# A minibinder against L-dopachrome isomerase

The binder covered a surface of Psoroptidia L-dopachrome isomerase made up of the N-terminus, several loops and a largely hydrophobic C-terminal stretch. Every structure and binding outcome here was computed from a model, not measured.

Target sequence: MPTLIIRTNLPSSKVDANFTKDMVKIVAQALKKPESYVVVMIHSDANLSWGADDQPAAICTLSSIGKISRDENKKSSALIQKAIEAKLGISTSRQYLVFEDLKKENVGYQAITFDDLI

Starting binder, 93 residues: GKEERDAIFERRYNKLSGLTDEFEKNPSAEIAQKMVDQVIKIKNSPDILKASAKQIEMLFMLMGKAYKAMKKNPAVSTEEDLEKVEEAALGLV

Predicted structure:
Amino acid sequence: MPTLIIRTNLPSSKVDANFTKDMVKIVAQALKKPESYVVVMIHSDANLSWGADDQPAAICTLSSIGKISRDENKKSSALIQKAIEAKLGISTSRQYLVFEDLKKENVGYQAITFDDLI
Amino acid sequence: GKEERDAIFERRYNKLSGLTDEFEKNPSAEIAQKMVDQVIKIKNSPDILKASAKQIEMLFMLMGKAYKAMKKNPAVSTEEDLEKVEEAALGLV
């Protein structure tokens, strides 16, 4: 169920058609989880300011059931933010990545929760 | 390649399925330990990263079956064993 949501002031024309598929692989690598349950979304054209300027920036959230901890987050931040910089041109100094560690009972899937599937 | 990964998946899936079936028939601490070892082996395999959605669904359901079987048999299954199986299953999704 890992999800990565990227909100950015970049215009949609600056986002390659394969960007989200490429980021699925990066998220799977970062969390050491299979690609097939990873979802990535990008909201381009956002009305976003970083401080007083409108240069490229991003606000991101990574959610997962587990694999979110102090030491794991340091590695995931490095991998994901560098990939966003390489693919979108957004400096890692202009990205926030917020981590959410979710419980199995708080994630719905197949009209039930992951708590029900185990 | 893909054919090689699918063959490894099938072997590992079938081994865990066989252990789980045997445990359901004749619960024992020896079989429970083999199930936990196989679950951890599957979880830590580099092949898991490229497994298809269907293969992940099959593994998640099988690990859920193993978890439930072990939970019904606390005399031969420890709380630590249950936690390891649950952690592995949730690590797939």

Binder helix 3 lay across target P34, Y37, L117 and I118, while helix 4 and the tail reached target M1, I65, K104 and F114. Binder residues 49–51 met the target loop from K32 to S36. Each variant was made from the running best, initially this design, and compared with it.

## Helix 3 and the binder's C-terminal end

The E57V and Y67F variant was predicted to leave the binder less able to bind. Binder E57 had grazed target Y37 and Q110, and binder Y67 had rested on target I118. Both mutations removed polar groups, but the variant could not be placed reliably on the target, so the cause stayed unclear. It was dropped.

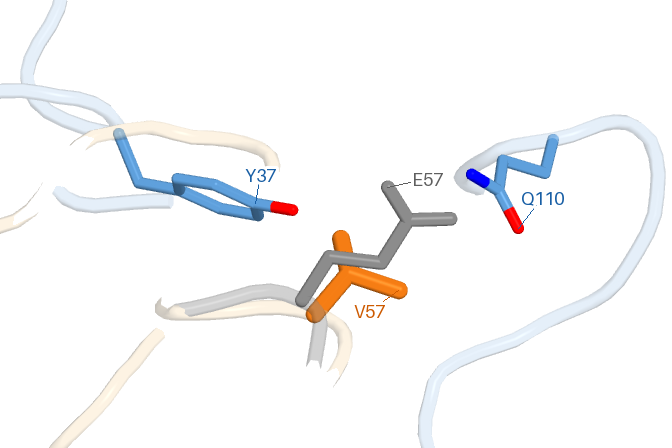
E57V near target Y37 and Q110, with the old side chain gray, the new one orange and target residues blue. Here and below, any dashes link polar atoms that lie close in one sampled model; the text follows the consensus of the predictions, so the two can differ.

V93I was annotated as probably neutral for binding. The binder's last residue kept its backbone hydrogen bond with target M1 and its packing against target Y37 and F114. The extra methyl group apparently fitted, since isoleucine also reached target I65, but it brought no predicted benefit. Valine stayed.

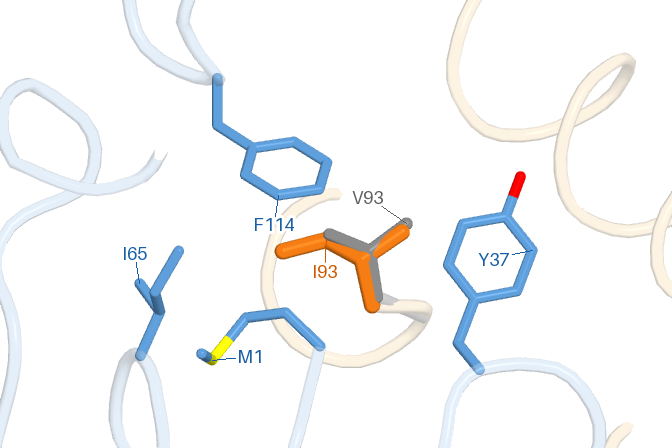
V93I among target M1, Y37, I65 and F114.

When L90W was applied, predicted binding went down. Binder L90 had nestled against target I65, K104 and I118, with its backbone hydrogen-bonded to target K33. Tryptophan kept these and added target F114, but binder L49 lost target K33 and binder Y67 lost target I118. The bulky ring may have shifted the binder, and leucine was retained.

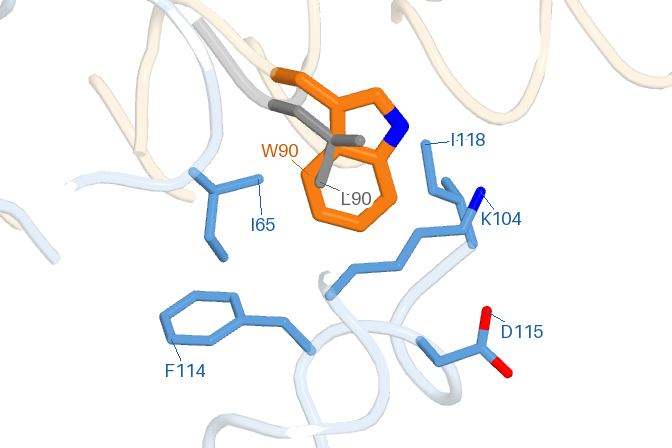
L90W with target I65, K104, F114, D115 and I118.

## Helix 2 and the edges of the interface

Against the running best, the A29P and P46W variant was predicted to bind tighter. Neither helix 2 position touched the target consistently, before or after. Elsewhere, binder F60 gained packing with target F114 and binder A89 with target I118, while binder L49 and K50 lost their links to target E35, including a salt bridge. Moving a proline within the helix may have altered its shape, though neither mutation was isolated. Both were carried forward.

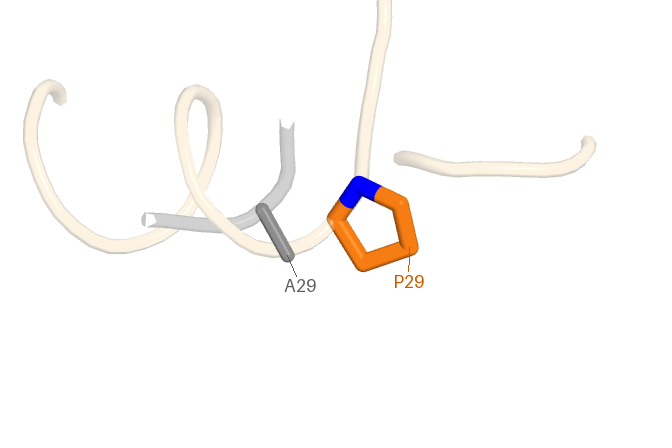
A29P, with no target residue near enough to draw.

K68R and T78S, placed in the running best, seemed favorable to modeled binding. Binder K68 had hydrogen-bonded to the backbone of target D116; arginine bonded to that of L117 instead and still leaned on target I118. Binder position 78 had no lasting contact either way, while binder W46 now settled against target K33 and P34. Arginine's broad hydrogen-bonding group may suit this exposed backbone, but the gain belonged to the pair, and both were kept.

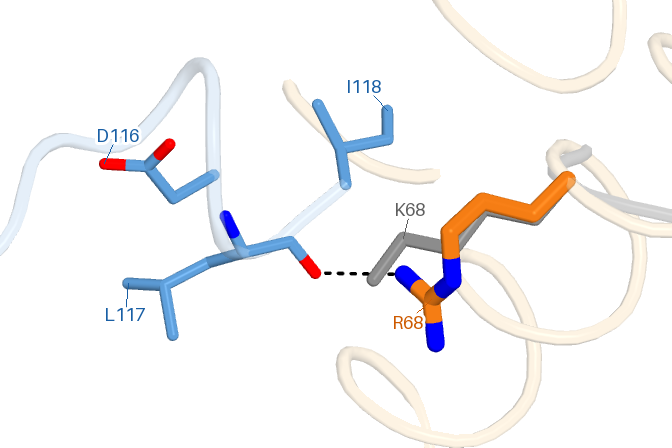
K68R beside target D116, L117 and I118.

## The start of helix 3

Introduced into this binder, K54E was a predicted setback and was discarded. Neither side chain made a stable contact with the target, so contacts did not explain the result. The charge reversal might have affected longer-range electrostatics or the helix itself.

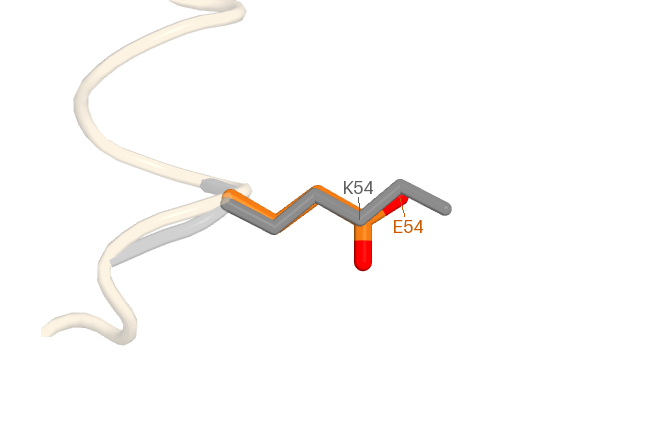
K54E, with no target residue within drawing distance.

The I56H and E57S variant was expected to be far less able to bind. Binder I56 had packed against target P34 and Y37; histidine kept P34 and hydrogen-bonded to target S36, but lost Y37. Serine at binder position 57 brushed target Y37 without reaching Q110, and binder F60 picked up target I118. A polar bond may have been poor compensation for hydrophobic packing, although either mutation could have done the harm. Neither was kept.

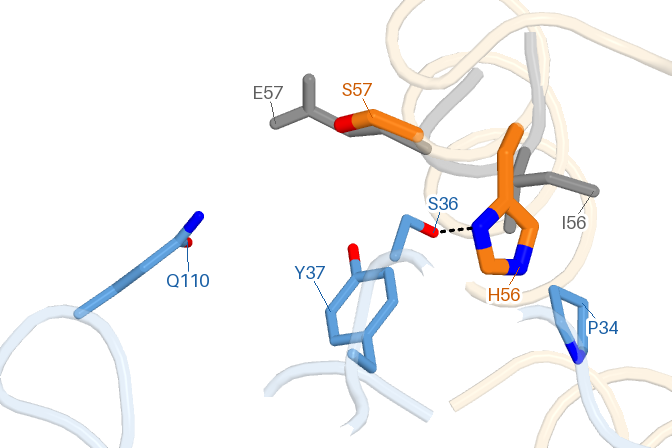
I56H and E57S with target P34, S36, Y37 and Q110.

I56M with E57L was annotated as probably a far worse binder. No trustworthy placement emerged, leaving nothing to compare with the packing of binder I56 on target P34 and Y37 or the light touch of binder E57. Hydrophobic character at these positions was apparently not enough, and the pair was set aside.

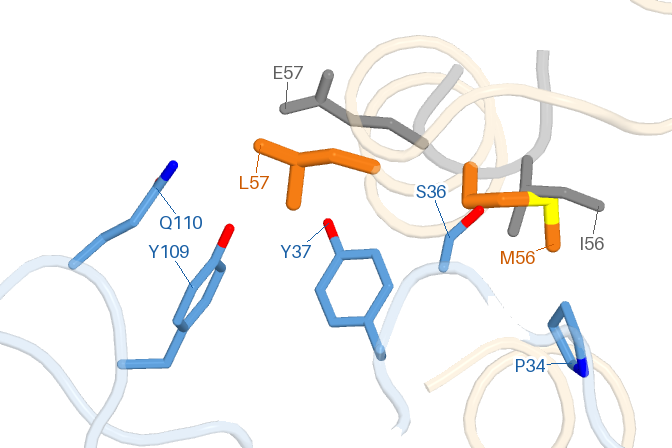
I56M and E57L with target P34, S36, Y37, Y109 and Q110.

With E57H applied alone, predicted binding fell sharply. Histidine hydrogen-bonded to target Y37, which glutamate had only skimmed, but binder W46 came away from target K33 and P34. Position 57 therefore mattered more than its sparse contacts suggested, perhaps through glutamate's charge or flexible shape. E57 stayed.

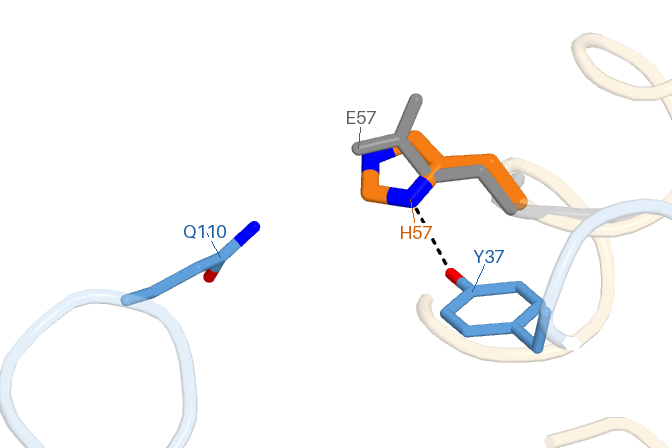
E57H near target Y37 and Q110.

## Helix 4 and its partners on helices 2 and 3

Compared with the running best, L90M was predicted to bind more weakly and was dropped. Methionine preserved the backbone bond to target K33 and the packing on target I65 and K104, but exchanged target I118 for F114. Binder E86 gained packing on target K104, while binder W46 lost target K33 and P34. As with tryptophan, reaching F114 came with losses elsewhere, suggesting that leucine's compact, branched shape fitted better.

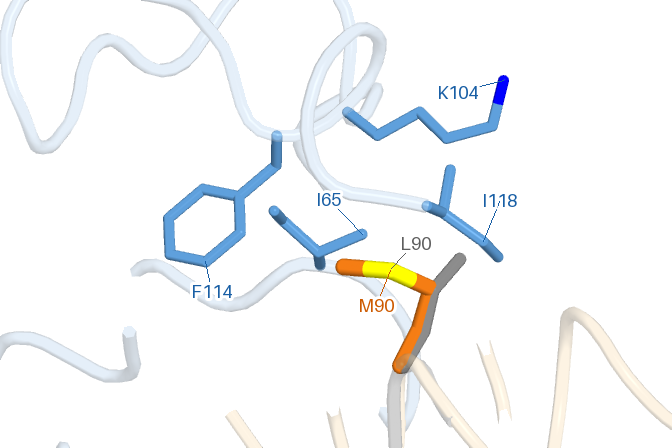
L90M among target I65, K104, F114 and I118.

W46E together with K54E appeared unfavorable to computed binding. Glutamate at binder position 46 gave up tryptophan's packing on target K33 and P34, although binder L49 picked up K33. Binder position 54 still made no regular contact. Since K54E had already fared worse alone, the cost of losing the ring could not be separated out. Neither mutation was adopted.

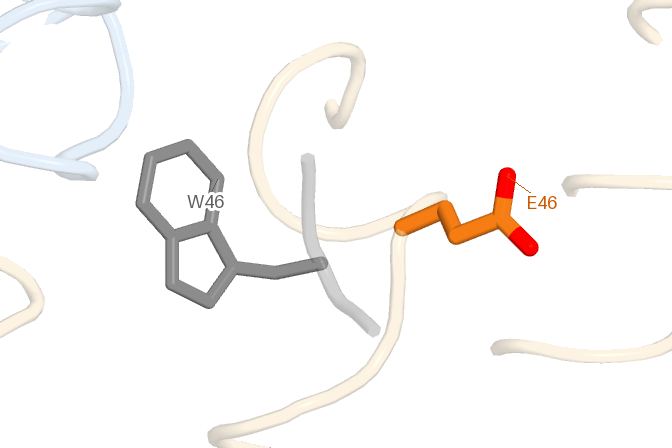
W46E, with the old binder laid onto the new pose and no target residue close enough to draw.

Introduced together, Y67F and L92F were a neutral change for predicted binding. Binder F67 rested on target I118 as tyrosine had, suggesting that the hydroxyl was dispensable. Binder F92 packed against target P34, where leucine had only grazed P34 and Y37. This hinted that E57V had caused the earlier setback involving Y67F, though the backgrounds differed. The running best was unchanged.

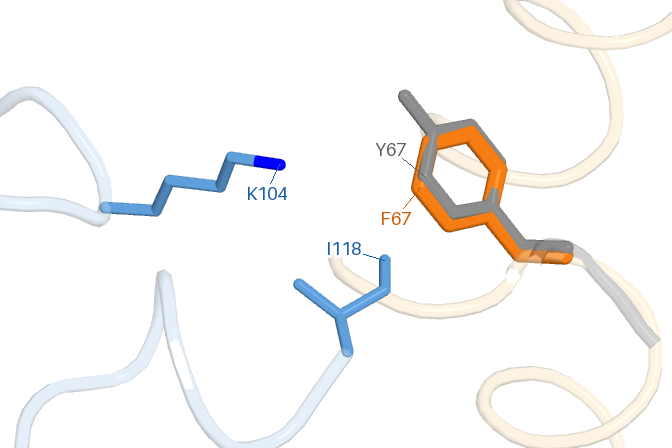
Y67F beside target K104 and I118.

The A89G variant was predicted to leave the binder better able to bind. Binder A89 had pressed against target I118, which glycine hardly reached. Binder R68 and E86 also lost their packing on I118, while binder F60 gained it. Removing a methyl group may have let the target's terminal side chain settle against the aromatic ring. A89G was carried forward.

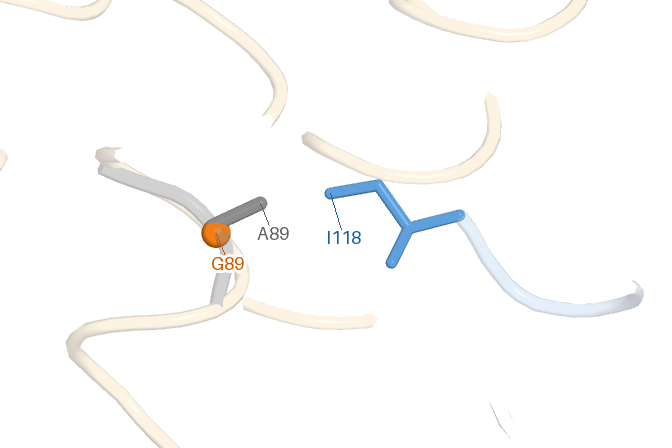
A89G next to target I118.

L90Y with V93Y was annotated as probably a much worse binder. Binder L90 had sat against target I65, K104 and I118, and binder V93 against target Y37 and F114, both supported by backbone hydrogen bonds. The variant gave no dependable bound structure. Two large rings with polar tips may have overcrowded the site, and the pair was rejected.

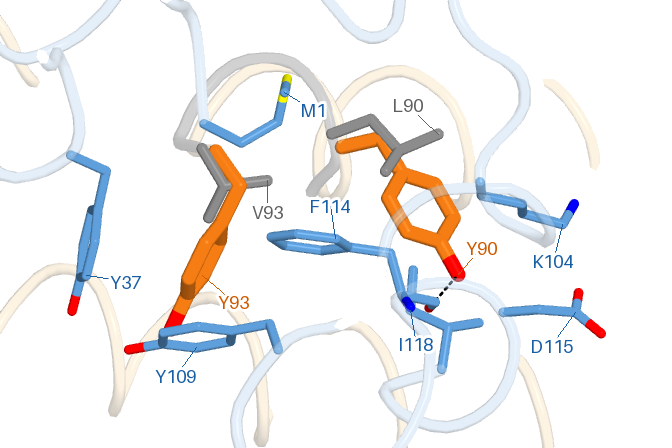
L90Y and V93Y with target M1, Y37, K104, Y109, F114, D115 and I118.

When W46Y and G64A were applied, modeled binding went down. Tyrosine did not maintain tryptophan's contact with target K33 and P34. Binder A64 packed against target I118, where glycine had lightly touched L117 and I118. Either the smaller ring or crowding at I118 could have been responsible, and neither mutation was kept.

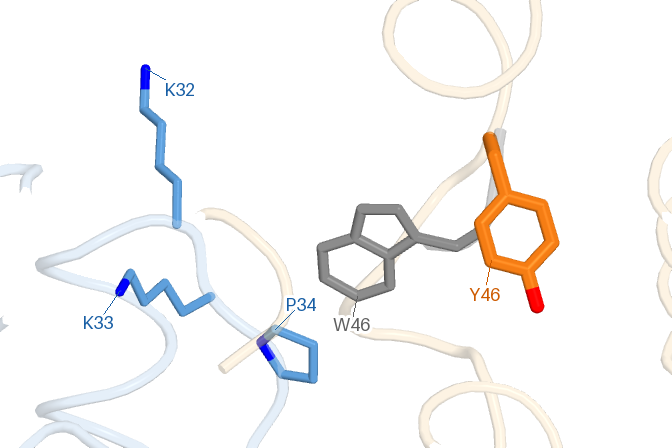
W46Y near target K32, K33 and P34.

Set against the running best, the F60L and Y67V variant was predicted to bind far more weakly. Binder L60 still met target F114, L117 and I118, but binder V67 scarcely reached I118, and binder R68 lost its hydrogen bond to the target L117 backbone. Smaller aliphatic side chains probably covered this patch less fully than the rings, though their separate effects were unknown. The variant was dropped.

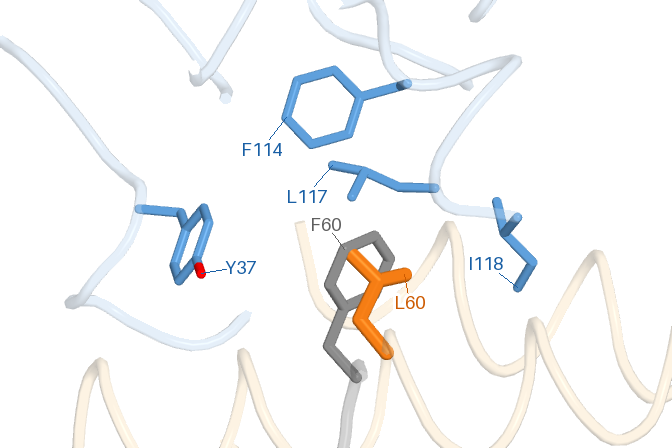
F60L with target Y37, F114, L117 and I118.

## The whole interface

The overall best design carried A29P, P46W, K68R, T78S and A89G. It was predicted to bind far better than the start, and its interface was modeled with confidence.

Final binder: GKEERDAIFERRYNKLSGLTDEFEKNPSPEIAQKMVDQVIKIKNSWDILKASAKQIEMLFMLMGKAYRAMKKNPAVSSEEDLEKVEEAGLGLV

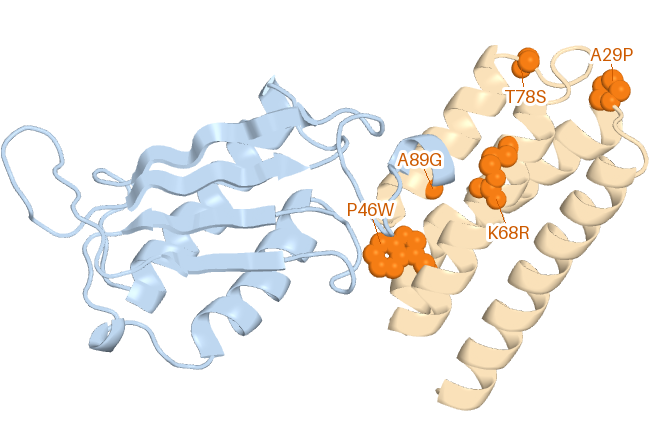
The final complex, with the target pale blue, the binder pale orange and side chains that differ from the start as orange spheres.

The predictions favored a closely fitted hydrophobic face. Aromatic side chains suited the target's C-terminal patch, with binder F60 over target F114, L117 and I118, and tyrosine or phenylalanine at binder position 67. Branched aliphatic residues suited the neighboring sites: binder I56 on target P34 and Y37, binder L90 on target I65, K104 and I118, and valine or isoleucine at binder position 93, its backbone bonded to target M1.

At the rim, the favored design placed binder W46 on target K33 and P34, bonded binder R68 to the target L117 backbone, and paired binder E86 with target K104 in a salt bridge. The predictions also preferred binder K54, E57 and G89, despite little or no direct contact. They argued against replacing binder L90 with longer or bulkier residues, putting tyrosines at both 90 and 93, shrinking both rings at 60 and 67, or reversing the charge at 54.